# Editing a nanobody against a Serratia glycosyltransferase-like protein

A lysine projects from a strand of the target, a glycosyltransferase 2-like domain-containing protein from Serratia, beside a short alanine-aspartate-glycine loop. The binder is a nanobody aimed at this patch. All structures and changes in binding described here are computed, and none has been checked by measurement.

Target sequence: MNDFESNVTVAAAIIVKNEERCIARCIDSLLPLFQEIIVVDTGSTDNTLKILNGYLADGVKIFHTEWEDSFSKPRNLAISKSISNYIFLLMQMNMLFLQSMKFQRYL

Starting nanobody: EVQLVESGGGLVQAGESLRLSCAASGSTQRFFFWGWYRQPPGKQREGVAAIWRDDHKNYAESVKGRFAISKANAKNTVYLQMNSLRPEDTAVYYCKVKNQGTSYWGQGTQVTVSS

Predicted complex (target, then binder):
Amino acid sequence: MNDFESNVTVAAAIIVKNEERCIARCIDSLLPLFQEIIVVDTGSTDNTLKILNGYLADGVKIFHTEWEDSFSKPRNLAISKSISNYIFLLMQMNMLFLQSMKFQRYL
Amino acid sequence: EVQLVESGGGLVQAGESLRLSCAASGSTQRFFFWGWYRQPPGKQREGVAAIWRDDHKNYAESVKGRFAISKANAKNTVYLQMNSLRPEDTAVYYCKVKNQGTSYWGQGTQVTVSS
């Protein structure tokens, strides 16, 4: 039927640290595809957070947690903060990784 | 089609408060989120605050603790309470919603803060 009137919502989640060179391009590529973009910063010290704050009214949720040598803490935080039916987890900026706590069927 | 009408702007002195309102018409759906942007004179438009359907809120670092975003779902309206205003808050303030991939912007309301 009409995808533009679908009740299904899809989020993308990104875990970032010190990605000032590519974070804007990454977010720009996601905005047309996802209604909710969740970014978990794990300790950026460059301009990453300043750039992300430029998107805060475009459907980008920004969270912070400490990096503890594992993706599980920032991943679980992103999942817990989503209000979407499905969430795609992007473990690295150059690759799209598909994972959802609510995902149970083929895309 | 969604239409957004901002109101509540004006000229105030530094340290004073203003409350902006943005009412939406043309859609009965609850939006996934509402955003406020501002465009300072001669500068690019920047995000100020956002509120999601679940009442999650984000603020620009420069306004945290001074501005508060809220919504009234029954009125299809979002508000921005701006306290402790500074001259650098001078800008045209816009509200925005996104509905099914399409962004809708209001016409903007001028806020001028004199020192």
């Amino acid at each position: 039927m009409n995808d533009f009137e679908s009740n299904v919502t899809v989020a993308a989640a990104i875990i970032v640290k010190n990605e000032e060179r590519c974070i804007a391009r990454c977010i720009d590529s996601l905005l047309p595809l996802f209604q909710e973009i969740i970014v978990v910063d794990t300790g950026s010290t460059d301009n990453t957070l300043k750039i992300l704050n430029g998107y805060l009214a475009d459907g980008v949720k920004i969270f912070h947690t400490e990096w503890e040598d594992s993706f599980s803490k920032p991943r679980n935080l992103a999942i817990s903060k989503s209000i979407s039916n499905y969430i795609f987890l992007l473990m690295q900026m150059n690759m799209l990784f598909l994972q959802s706590m609510k995902f149970q069927r083929y895309l | 089609e969604v239409q957004l009408v901002e109101s509540g702007g004006g000229l105030v002195q530094a340290g004073e408060s203003l409350r902006l309102s943005c009412a939406a018409s043309g859609s009965t759906q609850r939006f996934f989120f509402w955003g406020w942007y501002r465009q300072p004179p001669g500068k690019q438009r920047e995000g100020v605050a956002a509120i999601w359907r679940d009442d999650h809120k984000n603020y620009a670092e420069s306004v945290k603790g001074r501005f508060a975003i809220s919504k009234a779902n029954a009125k299809n309206t979002v508000y921005l309470q701006m306290n402790s205003l500074r001259p650098e808050d001078t800008a045209v303030y816009y509200c925005k919603v996104k509905n099914q991939g399409t962004s809708y912007w209001g016409q903007g309301t001028q806020v001028t803060v004199s020192s």

Positions are numbered sequentially along each chain, without an antibody numbering scheme. Each round edits the reference, the best design so far, and is compared with it.

## Round 1: D to N at position 54

What happens when this CDR2 aspartate becomes asparagine? Predicted affinity is far lower. The binder's D54 forms a salt bridge with target K61 and rests against target I83, whereas the variant has no reliable pose. Asparagine is similar in shape but neutral, which suggests that charge matters.

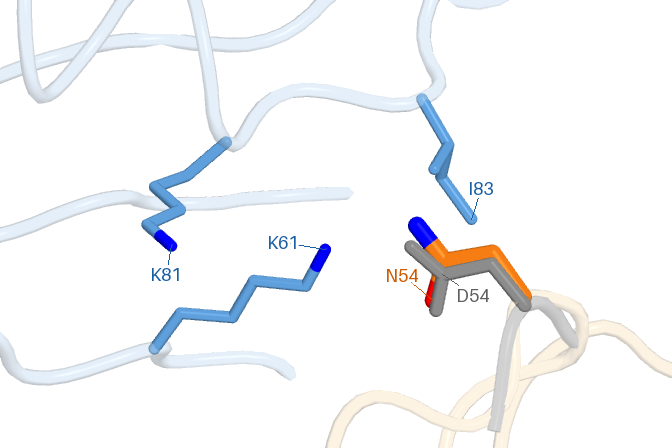
D to N at position 54, overlaid on the reference pose near K61 and I83, with the old side chain gray, the new orange and target residues blue. Here and below, any dashes link polar atoms that lie close in one sampled model; the text follows the consensus of the predictions, so the two can differ.

## Round 2: G to L at position 35

How does leucine fare at this CDR1 position? It is predicted to diminish binding. The binder's G35 only grazes target A57, and with leucine the model cannot settle on a pose. A side chain may crowd this spot.

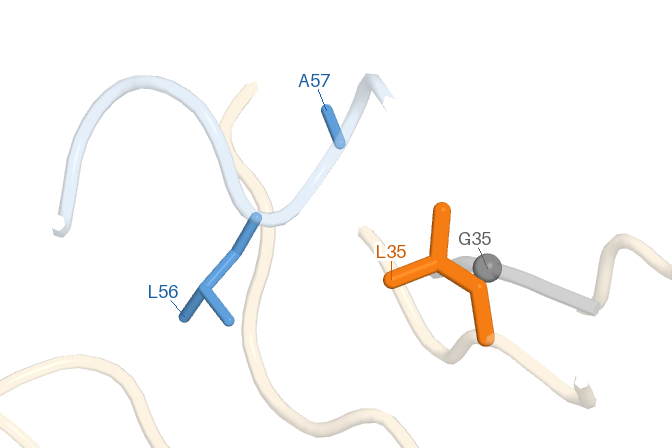
G to L at position 35, with target L56 and A57.

## Round 3: G to F at position 35

What does phenylalanine do here? The modelled interface deteriorates sharply. No dependable pose emerges, and the larger penalty for a larger residue fits a shortage of room near target A57.

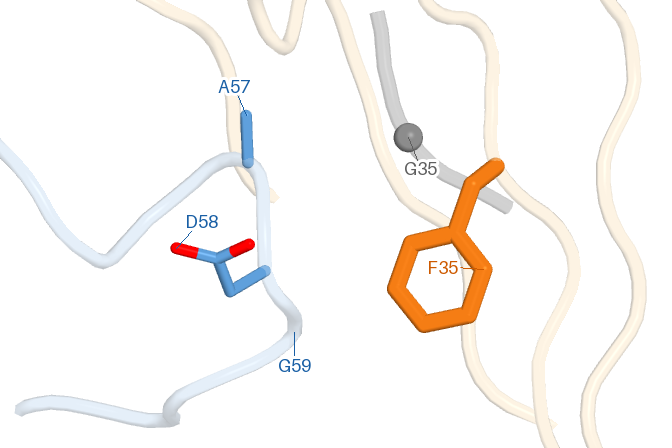
G to F at position 35, with target A57, D58 and G59.

## Round 4: D to A at position 54

What follows from alanine at this position? The edit is predicted to be strongly deleterious. The pose becomes uncertain, plausibly because a methyl group cannot pair with target K61.

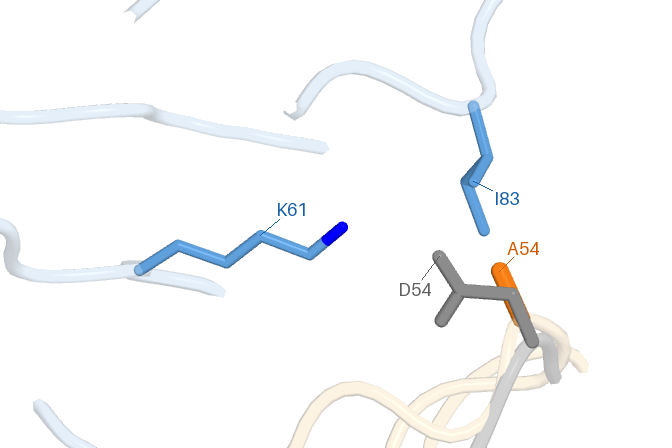
D to A at position 54, overlaid on the reference pose near target K61 and I83.

## Round 5: F to I at position 32, W to Y at position 52

How do these CDR1 and CDR2 edits perform together? Predicted affinity is lower. Like phenylalanine, I32 touches target Q35, E36 and I83, but it trades T9 for S84. Where W52 lies across target G59, V60 and K61, tyrosine hydrogen bonds to the G59 and V60 backbone and leans on G59, K61 and I83. The binder's Q100 also gains a hydrogen bond to the backbone of target S6. These bonds evidently fail to compensate, and neither edit can be blamed alone.

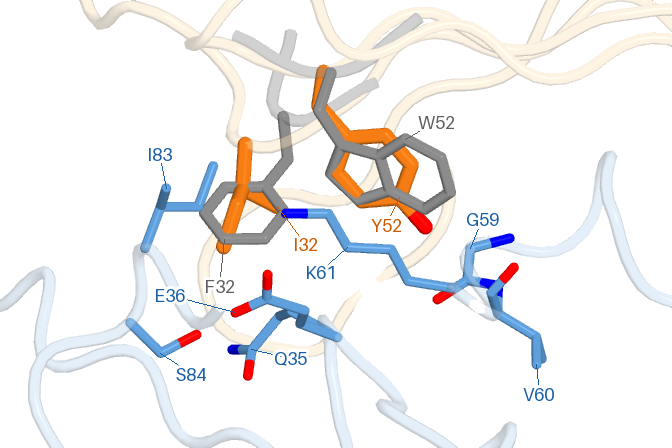
F to I at position 32 and W to Y at position 52, with target Q35, E36, G59, V60, K61 and I83.

## Round 6: D to Y at position 54

What is the effect of an aromatic ring here? Predicted binding falls steeply. No convincing pose remains, perhaps because tyrosine brings bulk but no negative charge to target K61 and I83.

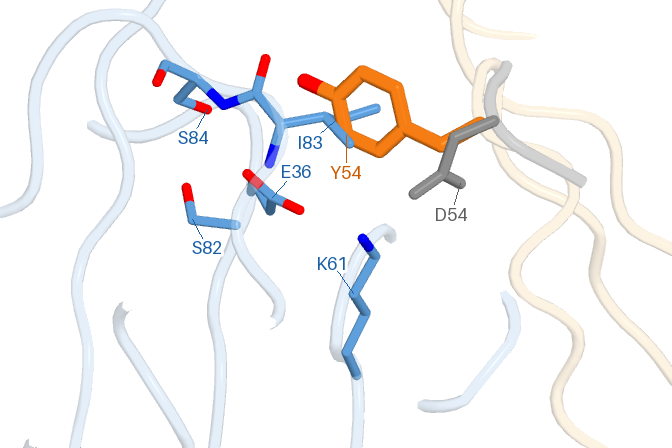
D to Y at position 54, overlaid on the reference pose near target E36, K61 and I83.

## Round 7: W to K at position 52, Q to E at position 100

What comes of adding charges to CDR2 and CDR3? The pair is predicted to be highly deleterious, and its pose is unresolved. Lysine replaces a broad ring with a positive charge near target K61, while glutamate replaces a glutamine that only brushes target S6. Their effects cannot be separated.

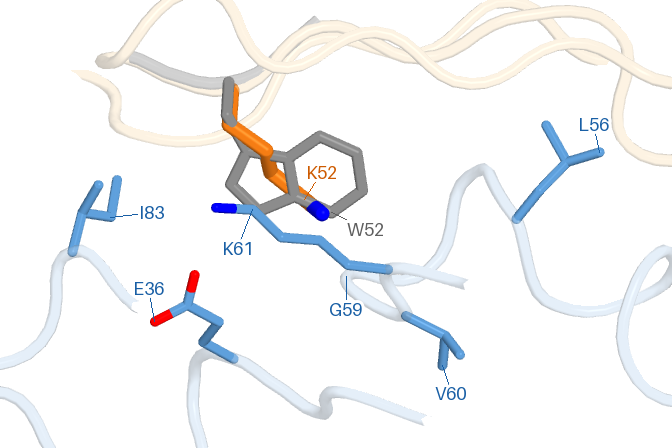
W to K at position 52, overlaid on the reference pose near target G59, V60 and K61.

## Round 8: W to N at position 52

How does a small polar residue do in tryptophan's place? The modelled interface deteriorates severely. The binder cannot be placed reliably, probably because asparagine covers little of target G59 to K61.

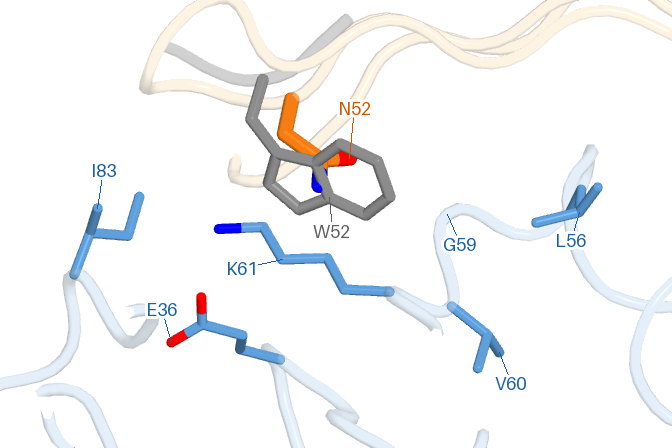
W to N at position 52, with target G59, V60 and K61.

## Round 9: D to S at position 54

What does serine do here? Predicted affinity is much lower, with no trustworthy pose. A hydroxyl can hydrogen bond, but apparently cannot replace the carboxylate facing target K61.

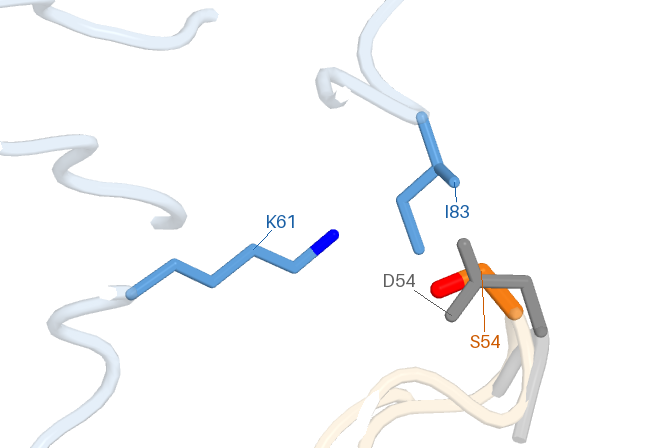
D to S at position 54, overlaid on the reference pose near target K61 and I83.

## Round 10: F to Y at position 33, D to N at position 54

What happens when a CDR1 tyrosine accompanies the asparagine? The combination is predicted to diminish binding greatly. The binder's F33 covers target A57, D58 and G59, but the variant's pose is indeterminate. Asparagine alone already causes a large predicted loss, so tyrosine's own effect is unknown.

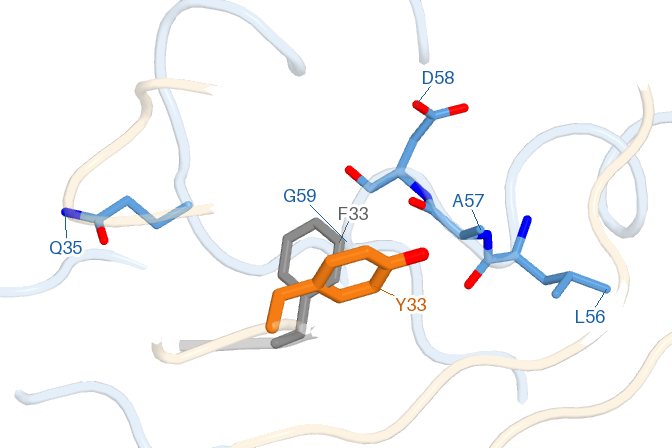
F to Y at position 33, overlaid on the reference pose near target A57, D58 and G59.

## Round 11: F to G at position 32

What if this CDR1 side chain is removed? Predicted affinity is lower. The ring sits against target T9, Q35, E36 and I83, and without it no firm pose appears. Lost packing and a looser loop could both contribute.

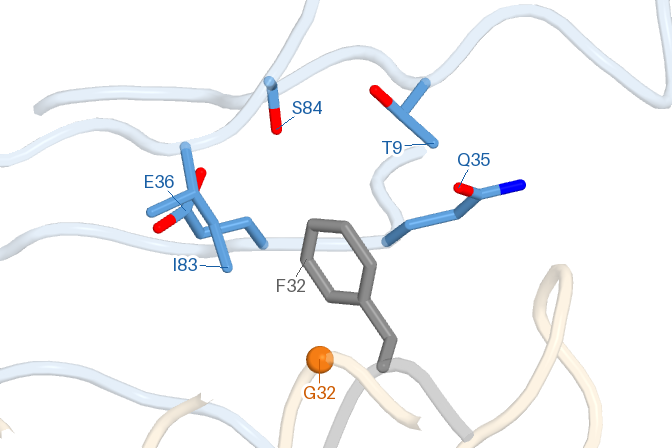
F to G at position 32, with target T9, Q35, E36 and I83.

## Round 12: F to M at position 32

How does methionine compare? It is predicted to boost binding, and this design becomes the reference. M32 keeps target T9 and I83 while giving up Q35 and E36. The binder's N58 now reaches target L56, and its W52 leaves target V60. A flexible hydrophobic chain may fit better than a ring, though the contacts alone do not explain the gain.

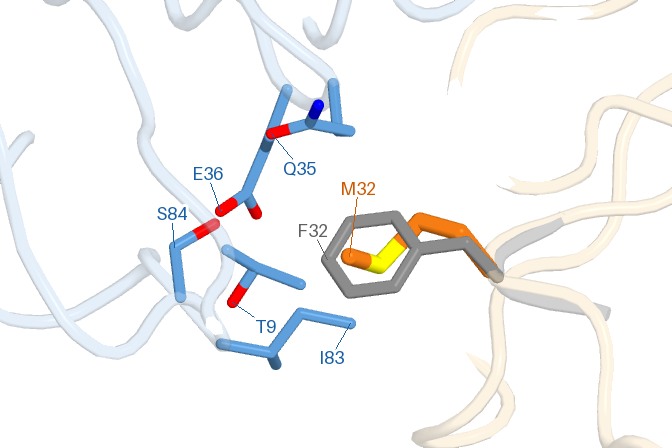
F to M at position 32, with target T9, Q35, E36 and I83.

## Round 13: R to G at position 30

What does removing this CDR1 arginine do? The edit is predicted to be neutral and is not kept. Neither residue makes lasting contact with the target, which probably explains the indifference.

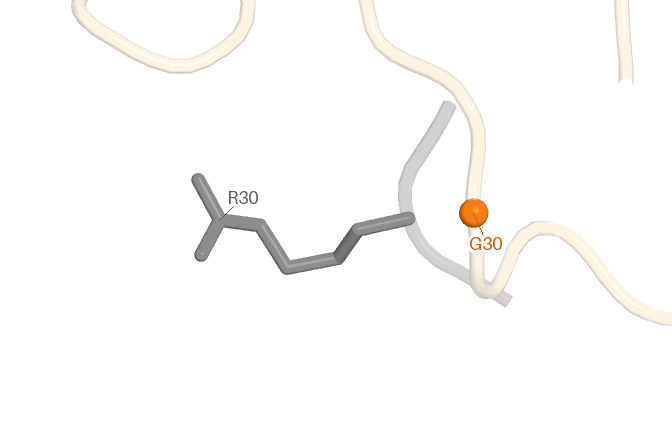
R to G at position 30, with the old binder overlaid on the new pose and no target residue close enough to draw.

## Round 14: D to K at position 54

What follows from reversing this charge? Predicted affinity drops sharply, and the pose is uncertain. In the current reference D54 touches target I83 without a steady salt bridge to K61. Still, every replacement tried removes the negative charge, so attraction to K61 remains a plausible explanation, and lysine could add repulsion.

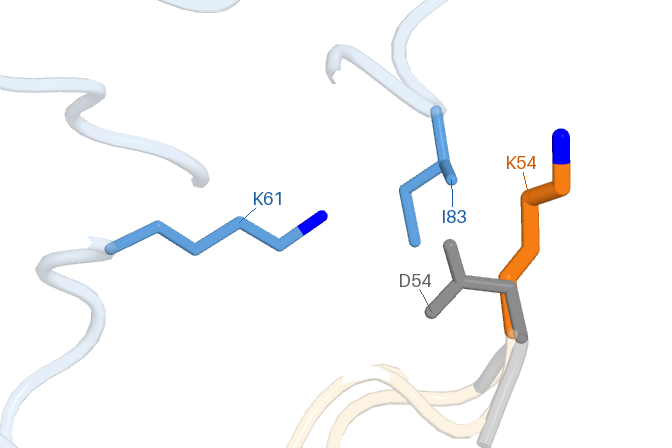
D to K at position 54, overlaid on the reference pose near target K61 and I83.

## Round 15: H to F at position 56

How does phenylalanine perform at this CDR2 position? The modelled interface improves, and the edit joins M32 in the reference. Both rings lie against target K61 and F63. The less polar phenylalanine probably better suits the lysine's hydrocarbon stem and the neighbouring aromatic ring.

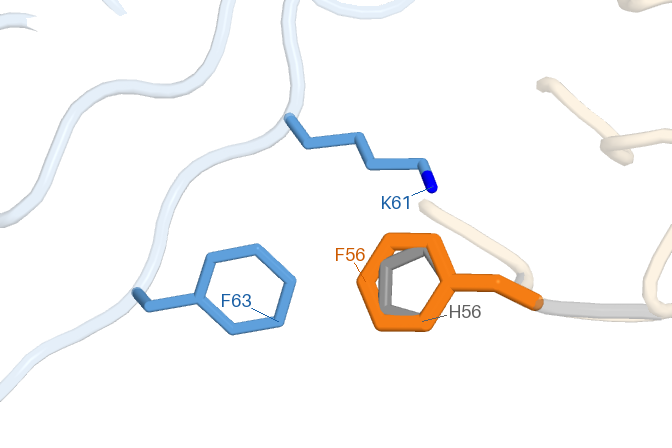
H to F at position 56, with target K61 and F63.

## Round 16: W to Y at position 52

What does this tyrosine do on its own? It is predicted to be deleterious. W52 now spans target E36, G59 and K61. Tyrosine loses E36 and adds hydrogen bonds to the G59 and V60 backbone, so broad coverage seems worth more than those bonds.

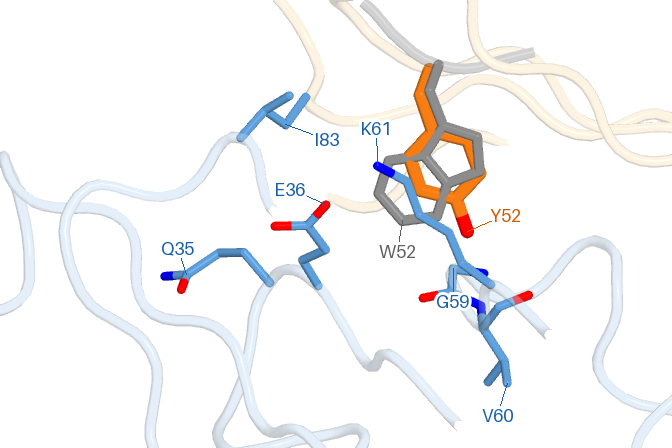
W to Y at position 52, with target E36, G59, V60 and K61.

## Round 17: W to L at position 52

How does an aliphatic side chain fare here? Predicted affinity is far lower, and no clear pose forms. Hydrophobicity alone seems insufficient without a flat ring spanning target E36, G59 and K61.

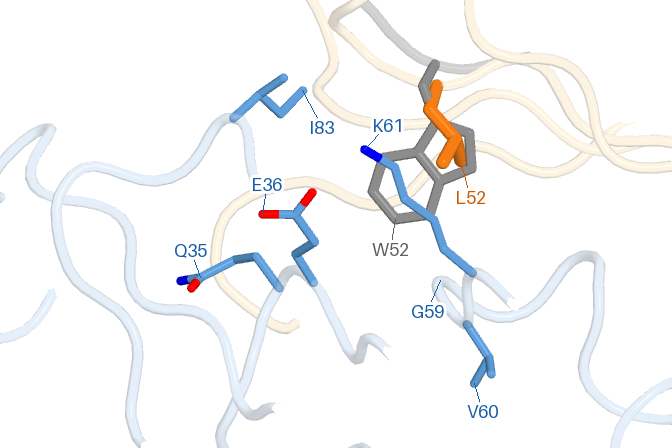
W to L at position 52, overlaid on the reference pose near target E36, G59 and K61.

## Round 18: K to R at position 98, Q to V at position 100

What do these CDR3 edits do together? They are predicted to be beneficial, and both enter the reference. K98 hydrogen bonds to the backbone of target L31. Arginine, with its branched donor group, keeps that bond, packs against L31, also bonds to the backbone of F34, Q35 and D58, and forms a salt bridge with D58. Q100 has no steady contact, whereas valine nestles against the largely hydrophobic target stretch P32, L33, F34 and Q35.

Elsewhere, the binder's M32 gains target Q35 and S84, its N99 hydrogen bonds to Q35, and its Y37 loses a hydrogen bond to D58. Neither edit is tested alone, so the credit belongs to the pair.

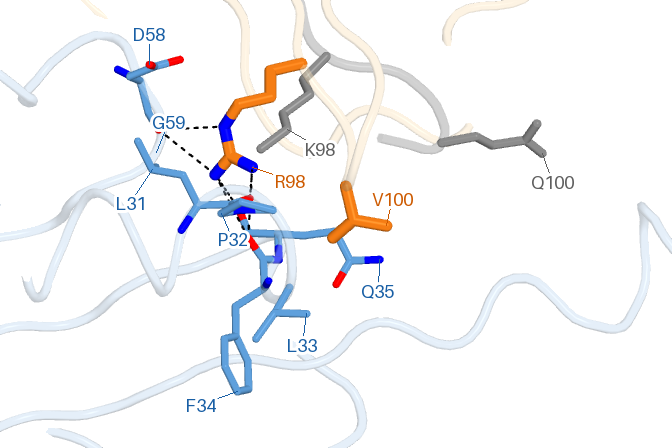
K to R at position 98 and Q to V at position 100, with target L31 to Q35 and D58.

## Round 19: W to T at position 52

What is the effect of threonine here? The modelled interface deteriorates greatly. T52 retains only target K61, losing E36 and G59. The binder's R98 loses its salt bridge, N99 its hydrogen bond and V100 its contact with target P32. New binder contacts, R30 with target S6, Y37 with D58 and A50 with A57, do not make up for this. Tryptophan may help position the whole binder.

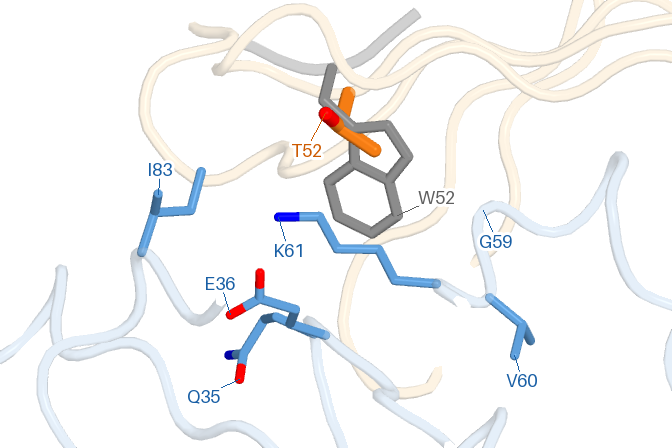
W to T at position 52, with target E36, G59 and K61.

## The final design

The best design comes from round 18 and carries M32, F56, R98 and V100. Its predicted affinity is far higher than the starting design's, and its interface is modelled with confidence.

Final nanobody: EVQLVESGGGLVQAGESLRLSCAASGSTQRFMFWGWYRQPPGKQREGVAAIWRDDFKNYAESVKGRFAISKANAKNTVYLQMNSLRPEDTAVYYCKVRNVGTSYWGQGTQVTVSS

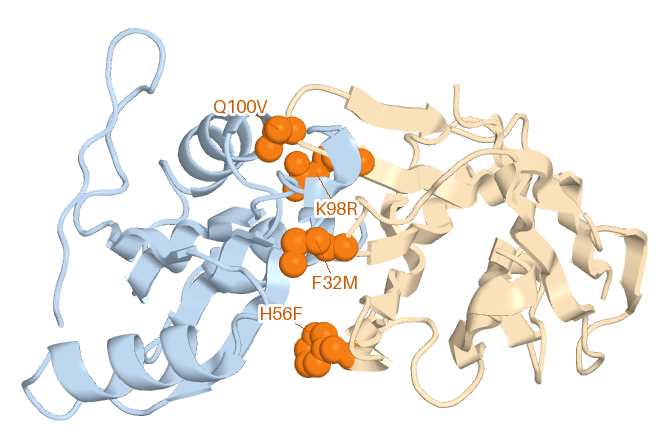
The final complex, with the target pale blue, the binder pale orange and the side chains that differ from the start as orange spheres.

## What this target wants

Around target K61, the predictions favor tryptophan at binder position 52, aspartate at 54 and phenylalanine at 56. Against target T9 and I83, they favor flexible, hydrophobic methionine at binder position 32. In CDR3, they favor arginine at 98 together with valine at 100, supplying hydrogen bonds and nonpolar packing along target L31 to Q35. The binder's F33, framework Y37 and K96 hold the target's A57 to G59 loop, and its N99 bonds to target Q35, though none is tested individually.

The predictions argue against shrinking the binder's W52, removing the negative charge at 54, stripping the side chain from 32 or putting bulk in place of glycine at 35.